Client: What are the target and the starting design, and how do they sit together?

Consultant: The target is a biofilm development regulator of the YmgB/AriR family from Pantoea, possibly a single domain of it. The binder is a 92-residue minibinder. All structures and binding outcomes here are predictions from modelled complexes, not measurements.

Client: These are the sequences I have.

Target: MQQTLITSEYEMSAFLQAFDERYDDEKRVLSEAVVFLLARSGRASRKAILLYLIAELEGTQDVIRLNVLRSCLELVTRPADYTDN

Starting binder: EEEEEEEDEEEIEQIVERLLFKNLRDFLRLQRQGNVKAMKAFIKRAEREIEKVKGHGHSEIVRVLRLILRVVLKLFRRFLEREEERRRRAAQ

Predicted starting complex, target first:
């Protein structure tokens, strides 16, 4: 299983800690996404987070938030989860 | 029969996820490069692919996929427009 699946606050914290500290704004947005998804269905998959971000992007008019959300898309779609570590 | 439906839905969901992630990753790469020509070509190809999906039926999964892809294409056009404006101003 190569997908990220979050079902608890512990897994959410681990997911967010995998991102470098320079992504503070992105982590905040991703945390909002995960909290929302956990509240609605008890789980947050990569697909669900992606769809949340797409919906947020469609609704935003703020350029700063747009740039943060686009960066979130890059983090969620990055193949780095499959890196040659 | 129910097991077969679950397997087909899971397989389709995996295909959808892979296509969404790949297309987003590829387009965002072109945007980082500022490659407006490639971005336009990418959007044109994606529109054709959505039209082909329209011909494959009317399952709920296909309907959701088409909706998601339309939203994603709308975002791609928005990103392209911003990049084109930047190029035009730089060319003055």
């Amino acid at each position: 299983m190569q997908q990220t699946l979050i079902t608890s606050e512990y897994e959410m914290s681990a997911f967010l800690q995998a991102f470098d500290e320079r992504y503070d704004d992105e982590k905040r947005v991703l945390s909002e996404a995960v909290v929302f998804l956990l509240a609605r269905s008890g789980r947050a998959s990569r697909k669900a987070i992606l769809l949340y971000l797409i919906a947020e992007l469609e609704g935003t008019q703020d350029v700063i938030r747009l740039n943060v959300l686009r960066s979130c898309l890059e983090l969620v779609t990055r193949p780095a989860d499959y890196t040659d570590n | 029969e129910e097991e077969e439906e679950e397997e087909d839905e899971e397989e389709i969901e995996q295909i959808v996820e892979r296509l969404l992630f790949k297309n987003l990753r590829d387009f965002l790469r072109l945007q980082r490069q500022g490659n407006v020509k490639a971005m336009k070509a990418f959007i044109k190809r994606a529109e054709r692919e959505i039209e082909k999906v329209k011909g494959h039926g009317h399952s709920e999964i296909v309907r959701v996929l088409r909706l998601i892809l339309r939203v994603v294409l709308k975002l791609f056009r928005r990103f392209l427009e911003r990049e084109e404006e930047r190029r035009r101003r730089a060319a003055q």

Consultant: The binder lays its first and third helices against a largely helical face of the target. On helix 1, Leu20, Phe21 and Leu24 gather around the target's Leu50, Leu28 lies against its Arg70, Leu73 and Glu74, and Arg32 forms a salt bridge with that glutamate. On helix 3, Ile68, Val72, Leu75 and Phe79 run along the target's Leu51, Ile54, Leu57 and Leu66, while Lys74 pairs with its Glu58.

Client: What happens with glutamate 13 to tryptophan and glutamate 17 to tryptophan together?

Consultant: The variant ranks worse than its parent, the starting design. The binder's Glu13 only grazes the target's Lys47, and Glu17 has no lasting contact. With both tryptophans the binder cannot be placed reliably. Added bulk or the loss of negative charge near a basic patch could be responsible, and the two substitutions cannot be separated.

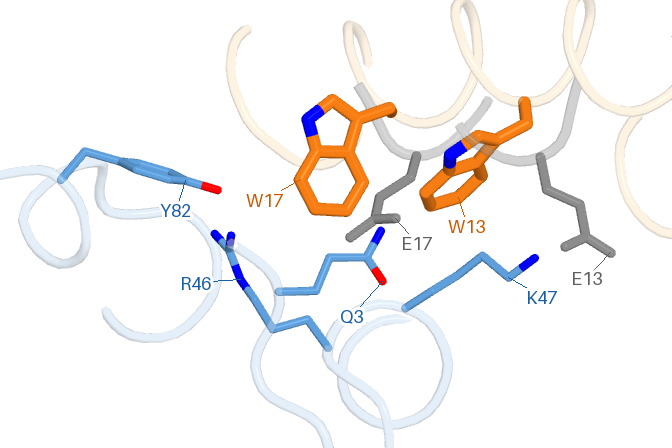
Glutamates 13 and 17 to tryptophan, overlaid on the parent's pose near the target's Arg46 and Lys47, with old side chains gray, new ones orange and target residues blue. Only one of the repeated predictions is pictured each time, with dashes for its possible hydrogen bonds; the description keeps to bonds found in a majority of the models.

Client: And leucine 28 to methionine with lysine 74 to glutamine?

Consultant: Predicted affinity decreases. Methionine puts a more flexible chain where leucine meets the target's Arg70, Leu73 and Glu74, and glutamine removes the charge that pairs with its Glu58. The variant's position on the target is uncertain, and either substitution could be the cause.

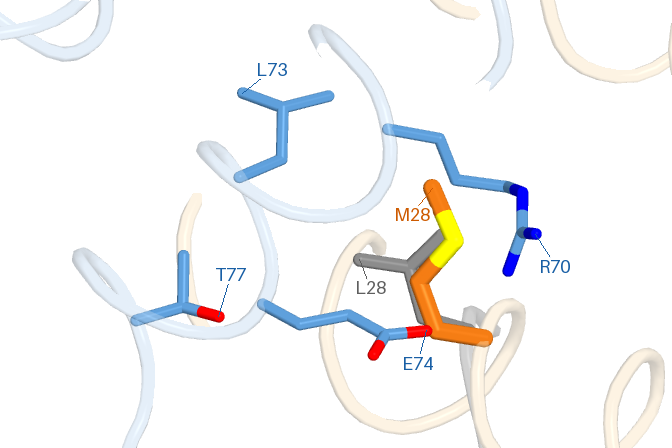
Leucine 28 to methionine, beside the target's Arg70, Leu73, Glu74 and Thr77.

Client: What about glutamate 17 to asparagine alone?

Consultant: That is computed to be unfavorable, and no dependable binding arrangement emerges. Glu17 has no persistent partner in the parent, so contacts do not explain it. Its charge may attract the target's nearby Arg46 and Lys47 from a distance, which neutral asparagine cannot match.

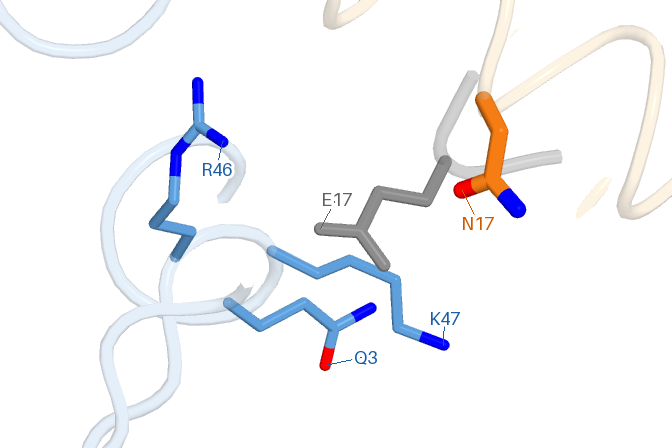
Glutamate 17 to asparagine, superimposed on the parent's pose with the target's Gln3, Arg46 and Lys47.

Client: How does glutamate 13 to asparagine fare?

Consultant: It ranks about level with the parent. The faint touch on the target's Lys47 disappears and asparagine finds no regular partner, which suggests this charge contributes little. The substitution is not kept.

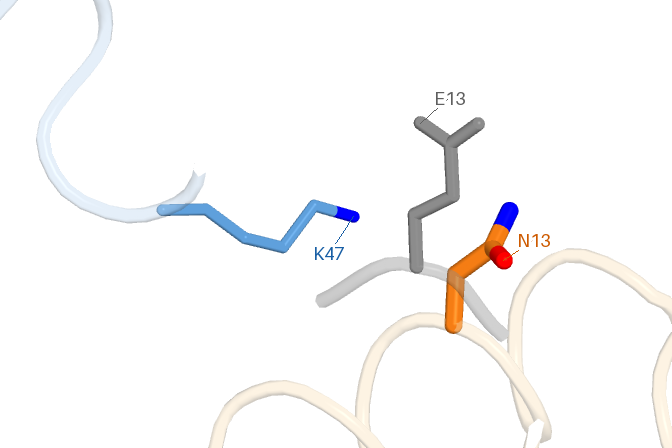
Glutamate 13 to asparagine, near the target's Lys47.

Client: And glutamate 17 to serine?

Consultant: The modelled interaction gets weaker, with the binder's placement again in doubt. Serine is small, so crowding is an unlikely reason. Every replacement so far at position 17 removes its negative charge, which points to electrostatics even without a direct contact in the parent.

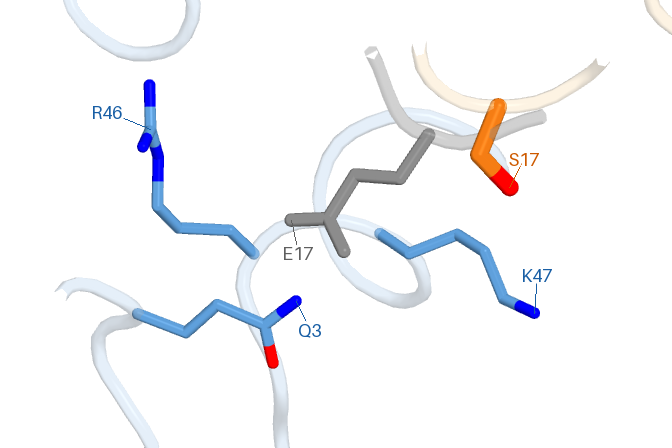
Glutamate 17 to serine, overlaid on the parent's pose beside the target's Gln3, Arg46 and Lys47.

Client: What does leucine 24 to alanine do?

Consultant: Predicted affinity drops. The binder's Leu24 rests against the target's Leu50 and Thr77, and with alanine there is no trustworthy model of the complex. A lone methyl group probably leaves that nonpolar surface poorly covered.

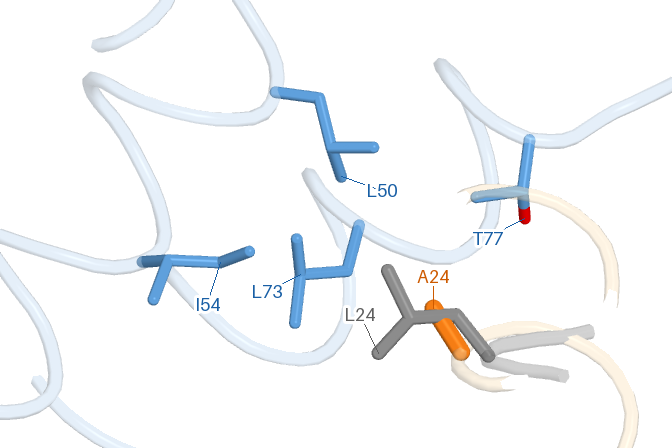
Leucine 24 to alanine, among the target's Leu50, Ile54, Leu73 and Thr77.

Client: And leucine 24 to arginine?

Consultant: This also ranks worse, and its docking is unresolved. Arginine has plenty of length but brings a charge to the spot where leucine meets the target's Leu50 and Thr77. Taken with alanine, it suggests the position needs both adequate size and hydrophobic character.

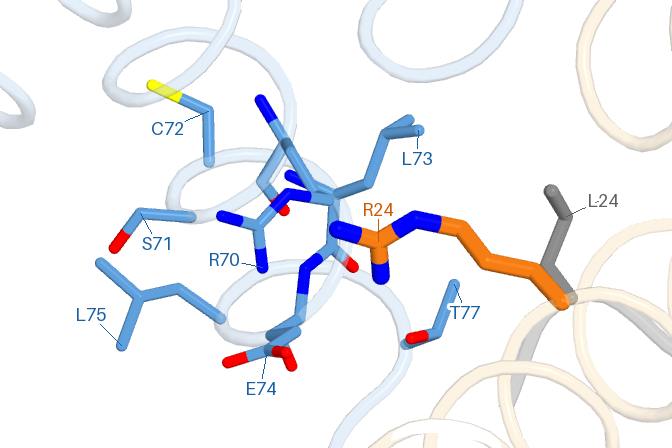
Leucine 24 to arginine, laid over the parent's pose near the target's Arg70, Leu73, Glu74 and Thr77.

Client: What about glutamate 13 to leucine with phenylalanine 79 to tyrosine?

Consultant: The pair is computed to be unfavorable, leaving the binder without a well-defined position. Glu13 only brushes the target's Lys47, whereas Phe79 lies against its Leu66 and Arg70, where an added hydroxyl might be hard to accommodate. Position 13 tolerates asparagine, but leucine may behave differently, so neither substitution can be singled out.

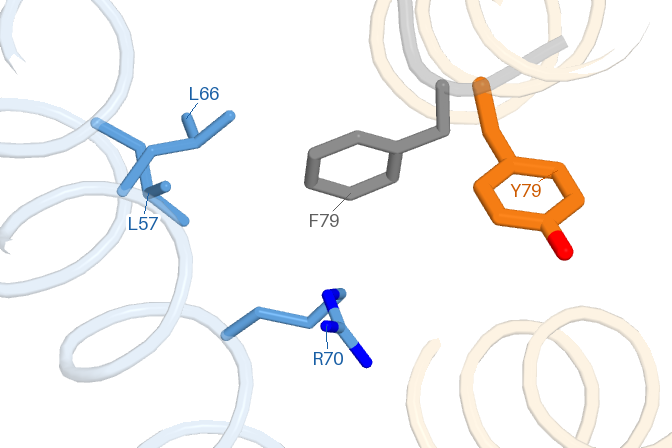
Phenylalanine 79 to tyrosine, superimposed on the parent's pose with the target's Leu57, Leu66 and Arg70.

Client: How about leucine 20 to isoleucine?

Consultant: Predicted affinity increases greatly, and this variant becomes the parent. Leucine contacts the target's Leu50, while isoleucine reaches Leu51 as well. The binder also shifts. Its Glu17 gains a salt bridge with the target's Arg46, its Leu24 trades Leu50 for Ile54 and Leu73, and its Phe21 lets go of Lys47 and Leu50. Isoleucine is equally hydrophobic but branches closer to the backbone, so the gain plausibly comes from shape and a reseated interface.

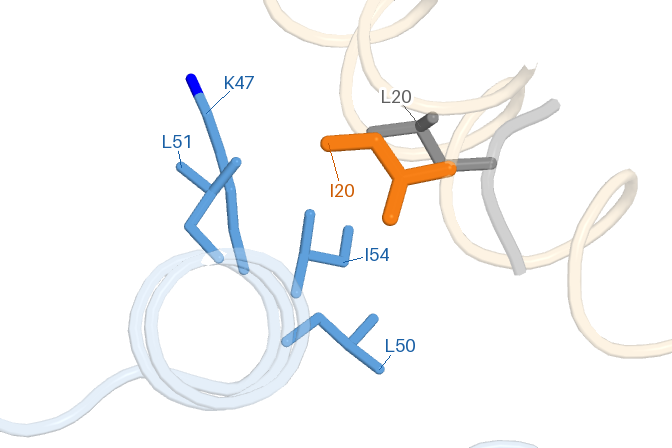
Leucine 20 to isoleucine, with the target's Lys47, Leu50, Leu51 and Ile54.

Client: What comes of valine 53 to alanine?

Consultant: It ranks better and is carried forward. The position is on the binder's helix 2, and neither side chain engages the target. Elsewhere, the binder's Phe21 regains the target's Lys47 and Leu50, and its Leu75 picks up Leu57. The Glu17 bridge to Arg46 is lost, as are the contacts of Ile20 with Leu51 and Leu24 with Leu73. These exchanges do not clearly explain the gain. Alanine favors helices more than valine does, so it may act through the binder's own fold.

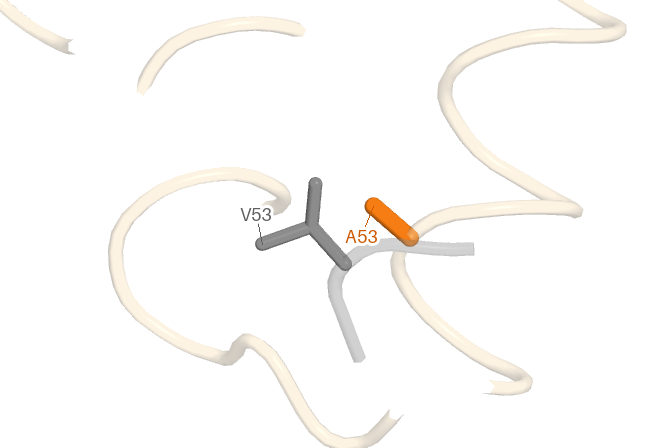
Valine 53 to alanine, with no target residue near enough to show.

Client: And leucine 28 to histidine?

Consultant: The modelled interaction gets much weaker, and the complex can no longer be predicted with assurance. Leucine covers the target's Leu73 and lies alongside its Arg70 and Glu74. A polar imidazole ring probably suits that partly greasy surface poorly.

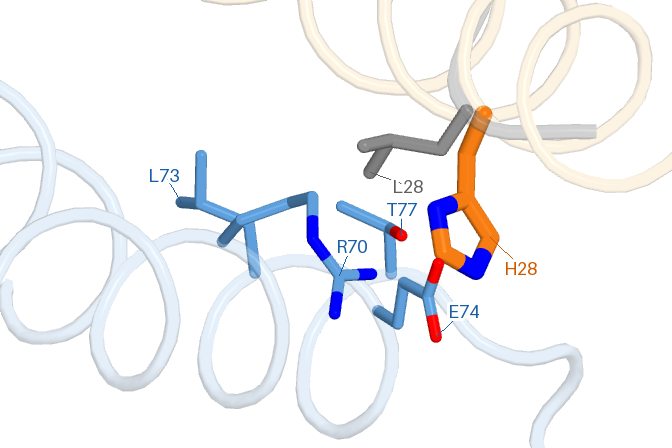
Leucine 28 to histidine, overlaid on the parent's pose by the target's Arg70, Leu73, Glu74 and Thr77.

Client: What about leucine 67 to tyrosine?

Consultant: The variant ranks far below the parent. On helix 3, the binder's Leu67 touches the target's Ile54, and tyrosine keeps that contact while extending to Glu58. The contacts alone do not account for the drop. The larger ring may crowd the interface or disturb the packing of the binder's helices.

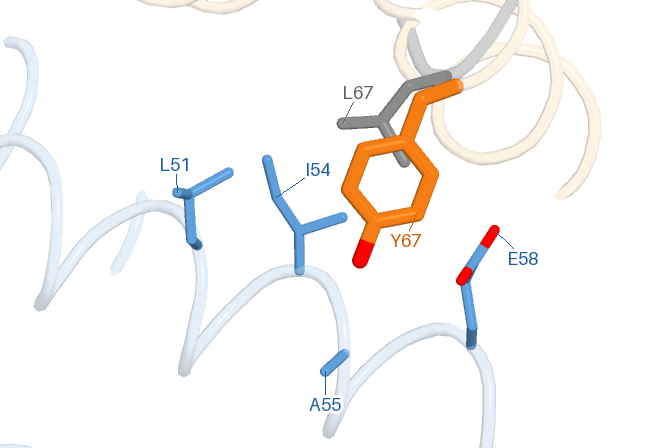
Leucine 67 to tyrosine, next to the target's Leu51, Ile54, Ala55 and Glu58.

Client: And phenylalanine 21 to aspartate with leucine 75 to asparagine?

Consultant: Predicted affinity falls sharply. The binder's Phe21 spans the target's Arg46, Lys47, Leu50 and Thr77, whereas aspartate offers only a salt bridge to Arg46. Its Leu75 meets the target's Leu57 and Arg70, but asparagine hardly reaches that arginine. The binder's Lys74 also loses Leu57 and its Arg78 loses Val63, although Ile20 and Val64 gain Leu51. The new bridge apparently cannot repay the lost hydrophobic packing, though each substitution's share is unknown.

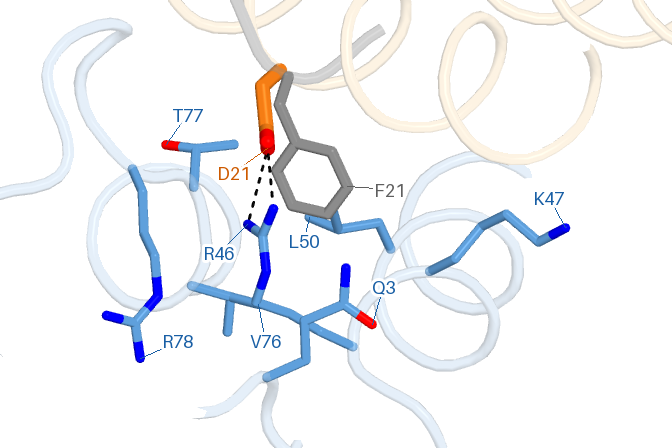
Phenylalanine 21 to aspartate, with target residues including Arg46, Lys47, Leu50 and Thr77.

Client: What happens with leucine 28 to phenylalanine and arginine 82 to glutamate?

Consultant: Together they are computed to be favorable, and both enter the parent. Phenylalanine keeps leucine's partners, the target's Arg70, Leu73 and Glu74, with a broader nonpolar face. On helix 3, the binder's Arg82 sits near the like charge of the target's Arg70, and glutamate turns that into a salt bridge. The binder's Glu17 also engages Arg46 and Lys47, and Ile20 regains Leu51, while Phe21 loses Lys47, Leu24 loses Ile54 and Arg78 loses Val63. Both substitutions make chemical sense, but neither can be credited alone.

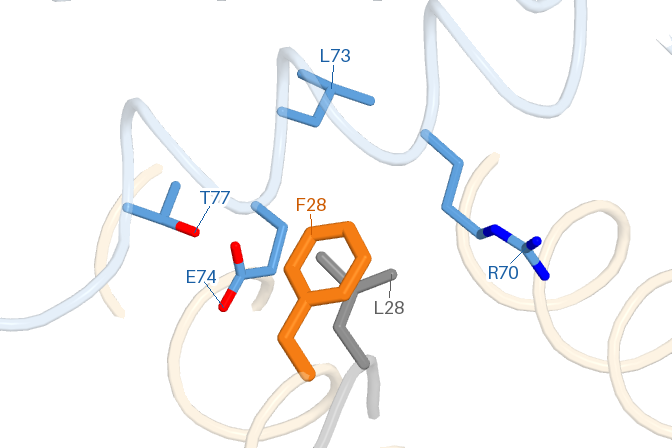
Leucine 28 to phenylalanine, against the target's Arg70, Leu73, Glu74 and Thr77.

Client: How about arginine 25 to asparagine with lysine 74 to threonine?

Consultant: The modelled interaction weakens. Asparagine preserves arginine's contact with the target's Thr77. The binder's Lys74, however, hydrogen-bonds to the backbone of the target's Leu57, Glu58 and Thr60 and leans on Leu57 and Leu66, while threonine retains only side-chain contact with Leu57. The binder's Phe21 gains Val76, but Glu17 loses its Arg46 bridge, Ile20 loses Leu51 and Val71 loses Leu57. Losing lysine's long, charged reach is a plausible cause and fits the earlier glutamine variant, though both come with a second substitution.

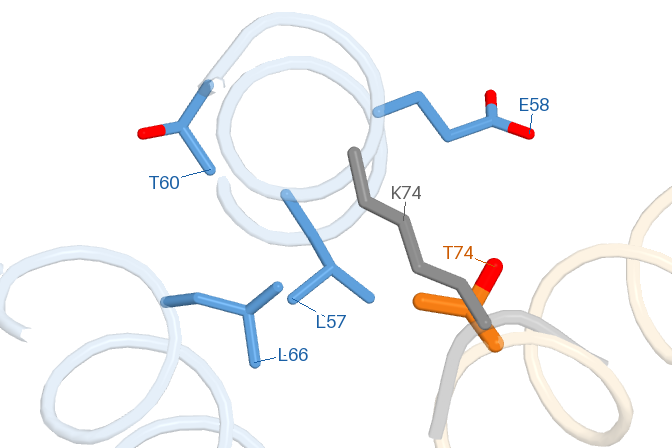
Lysine 74 to threonine, near the target's Leu57, Glu58, Thr60 and Leu66.

Client: And alanine 91 to asparagine?

Consultant: Predicted affinity is essentially unchanged, so the parent stays. The position is at the far end of the binder's helix 3, where neither residue holds a contact with the target.

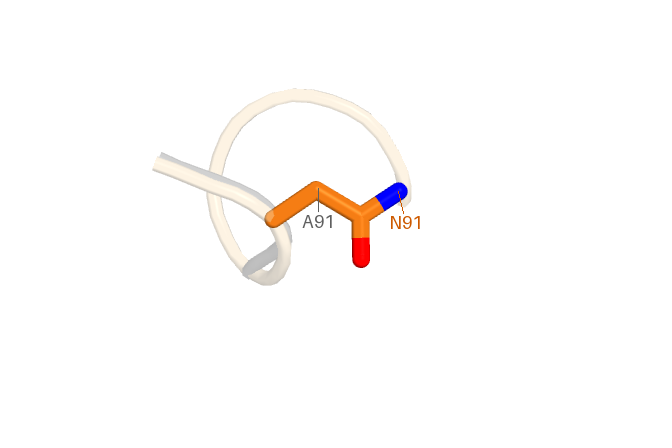
Alanine 91 to asparagine, with no target residue within drawing range.

Client: Which design ranks best overall?

Consultant: The one combining leucine 20 to isoleucine, valine 53 to alanine, leucine 28 to phenylalanine and arginine 82 to glutamate. It ranks far above the start, and its interface is predicted with confidence.

Final binder: EEEEEEEDEEEIEQIVERLIFKNLRDFFRLQRQGNVKAMKAFIKRAEREIEKAKGHGHSEIVRVLRLILRVVLKLFRRFLEEEEERRRRAAQ

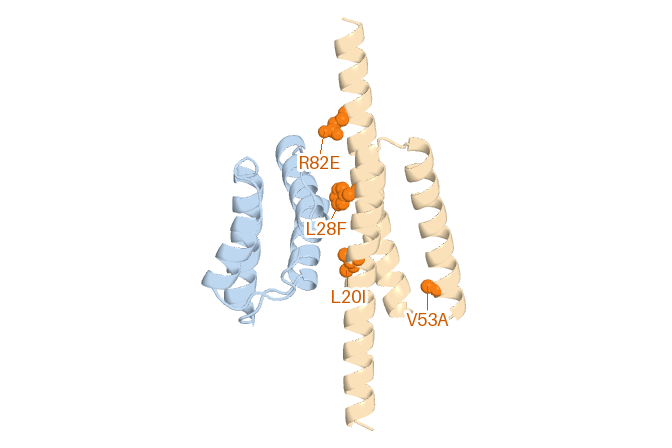
The whole final complex, with the target pale blue, the binder pale orange and the side chains that differ from the start as orange spheres.

Client: So what does this target want from a binder?

Consultant: The predictions favor a hydrophobic center bordered by complementary charges. On helix 1, that means isoleucine at 20 against the target's Leu50 and Leu51, phenylalanine at 21 and leucine at 24 by its Thr77, and a large nonpolar residue at 28 over its Leu73. On helix 3, the aliphatic Leu67, Val71 and Leu75 cover the target's Ile54 and Leu57.

Around these, the favored design sets Glu17 against the target's Arg46, Arg32 against its Glu74, and Glu82 against its Arg70. The binder's own Arg70 pairs with the target's Glu58, and its Lys74 reaches the backbone nearby. The evidence for Phe21, Phe28, Lys74, Leu75 and Glu82 comes from paired substitutions, and Val71, Arg32 and Arg70 are supported only by their contacts. Away from the interface, alanine is preferred to valine at 53, while 13 and 91 tolerate asparagine.

The predictions argue against neutralizing position 17, shrinking or charging 24, placing histidine at 28 or tyrosine at 67, and making 21 and 75 polar together, even when that brings a new salt bridge.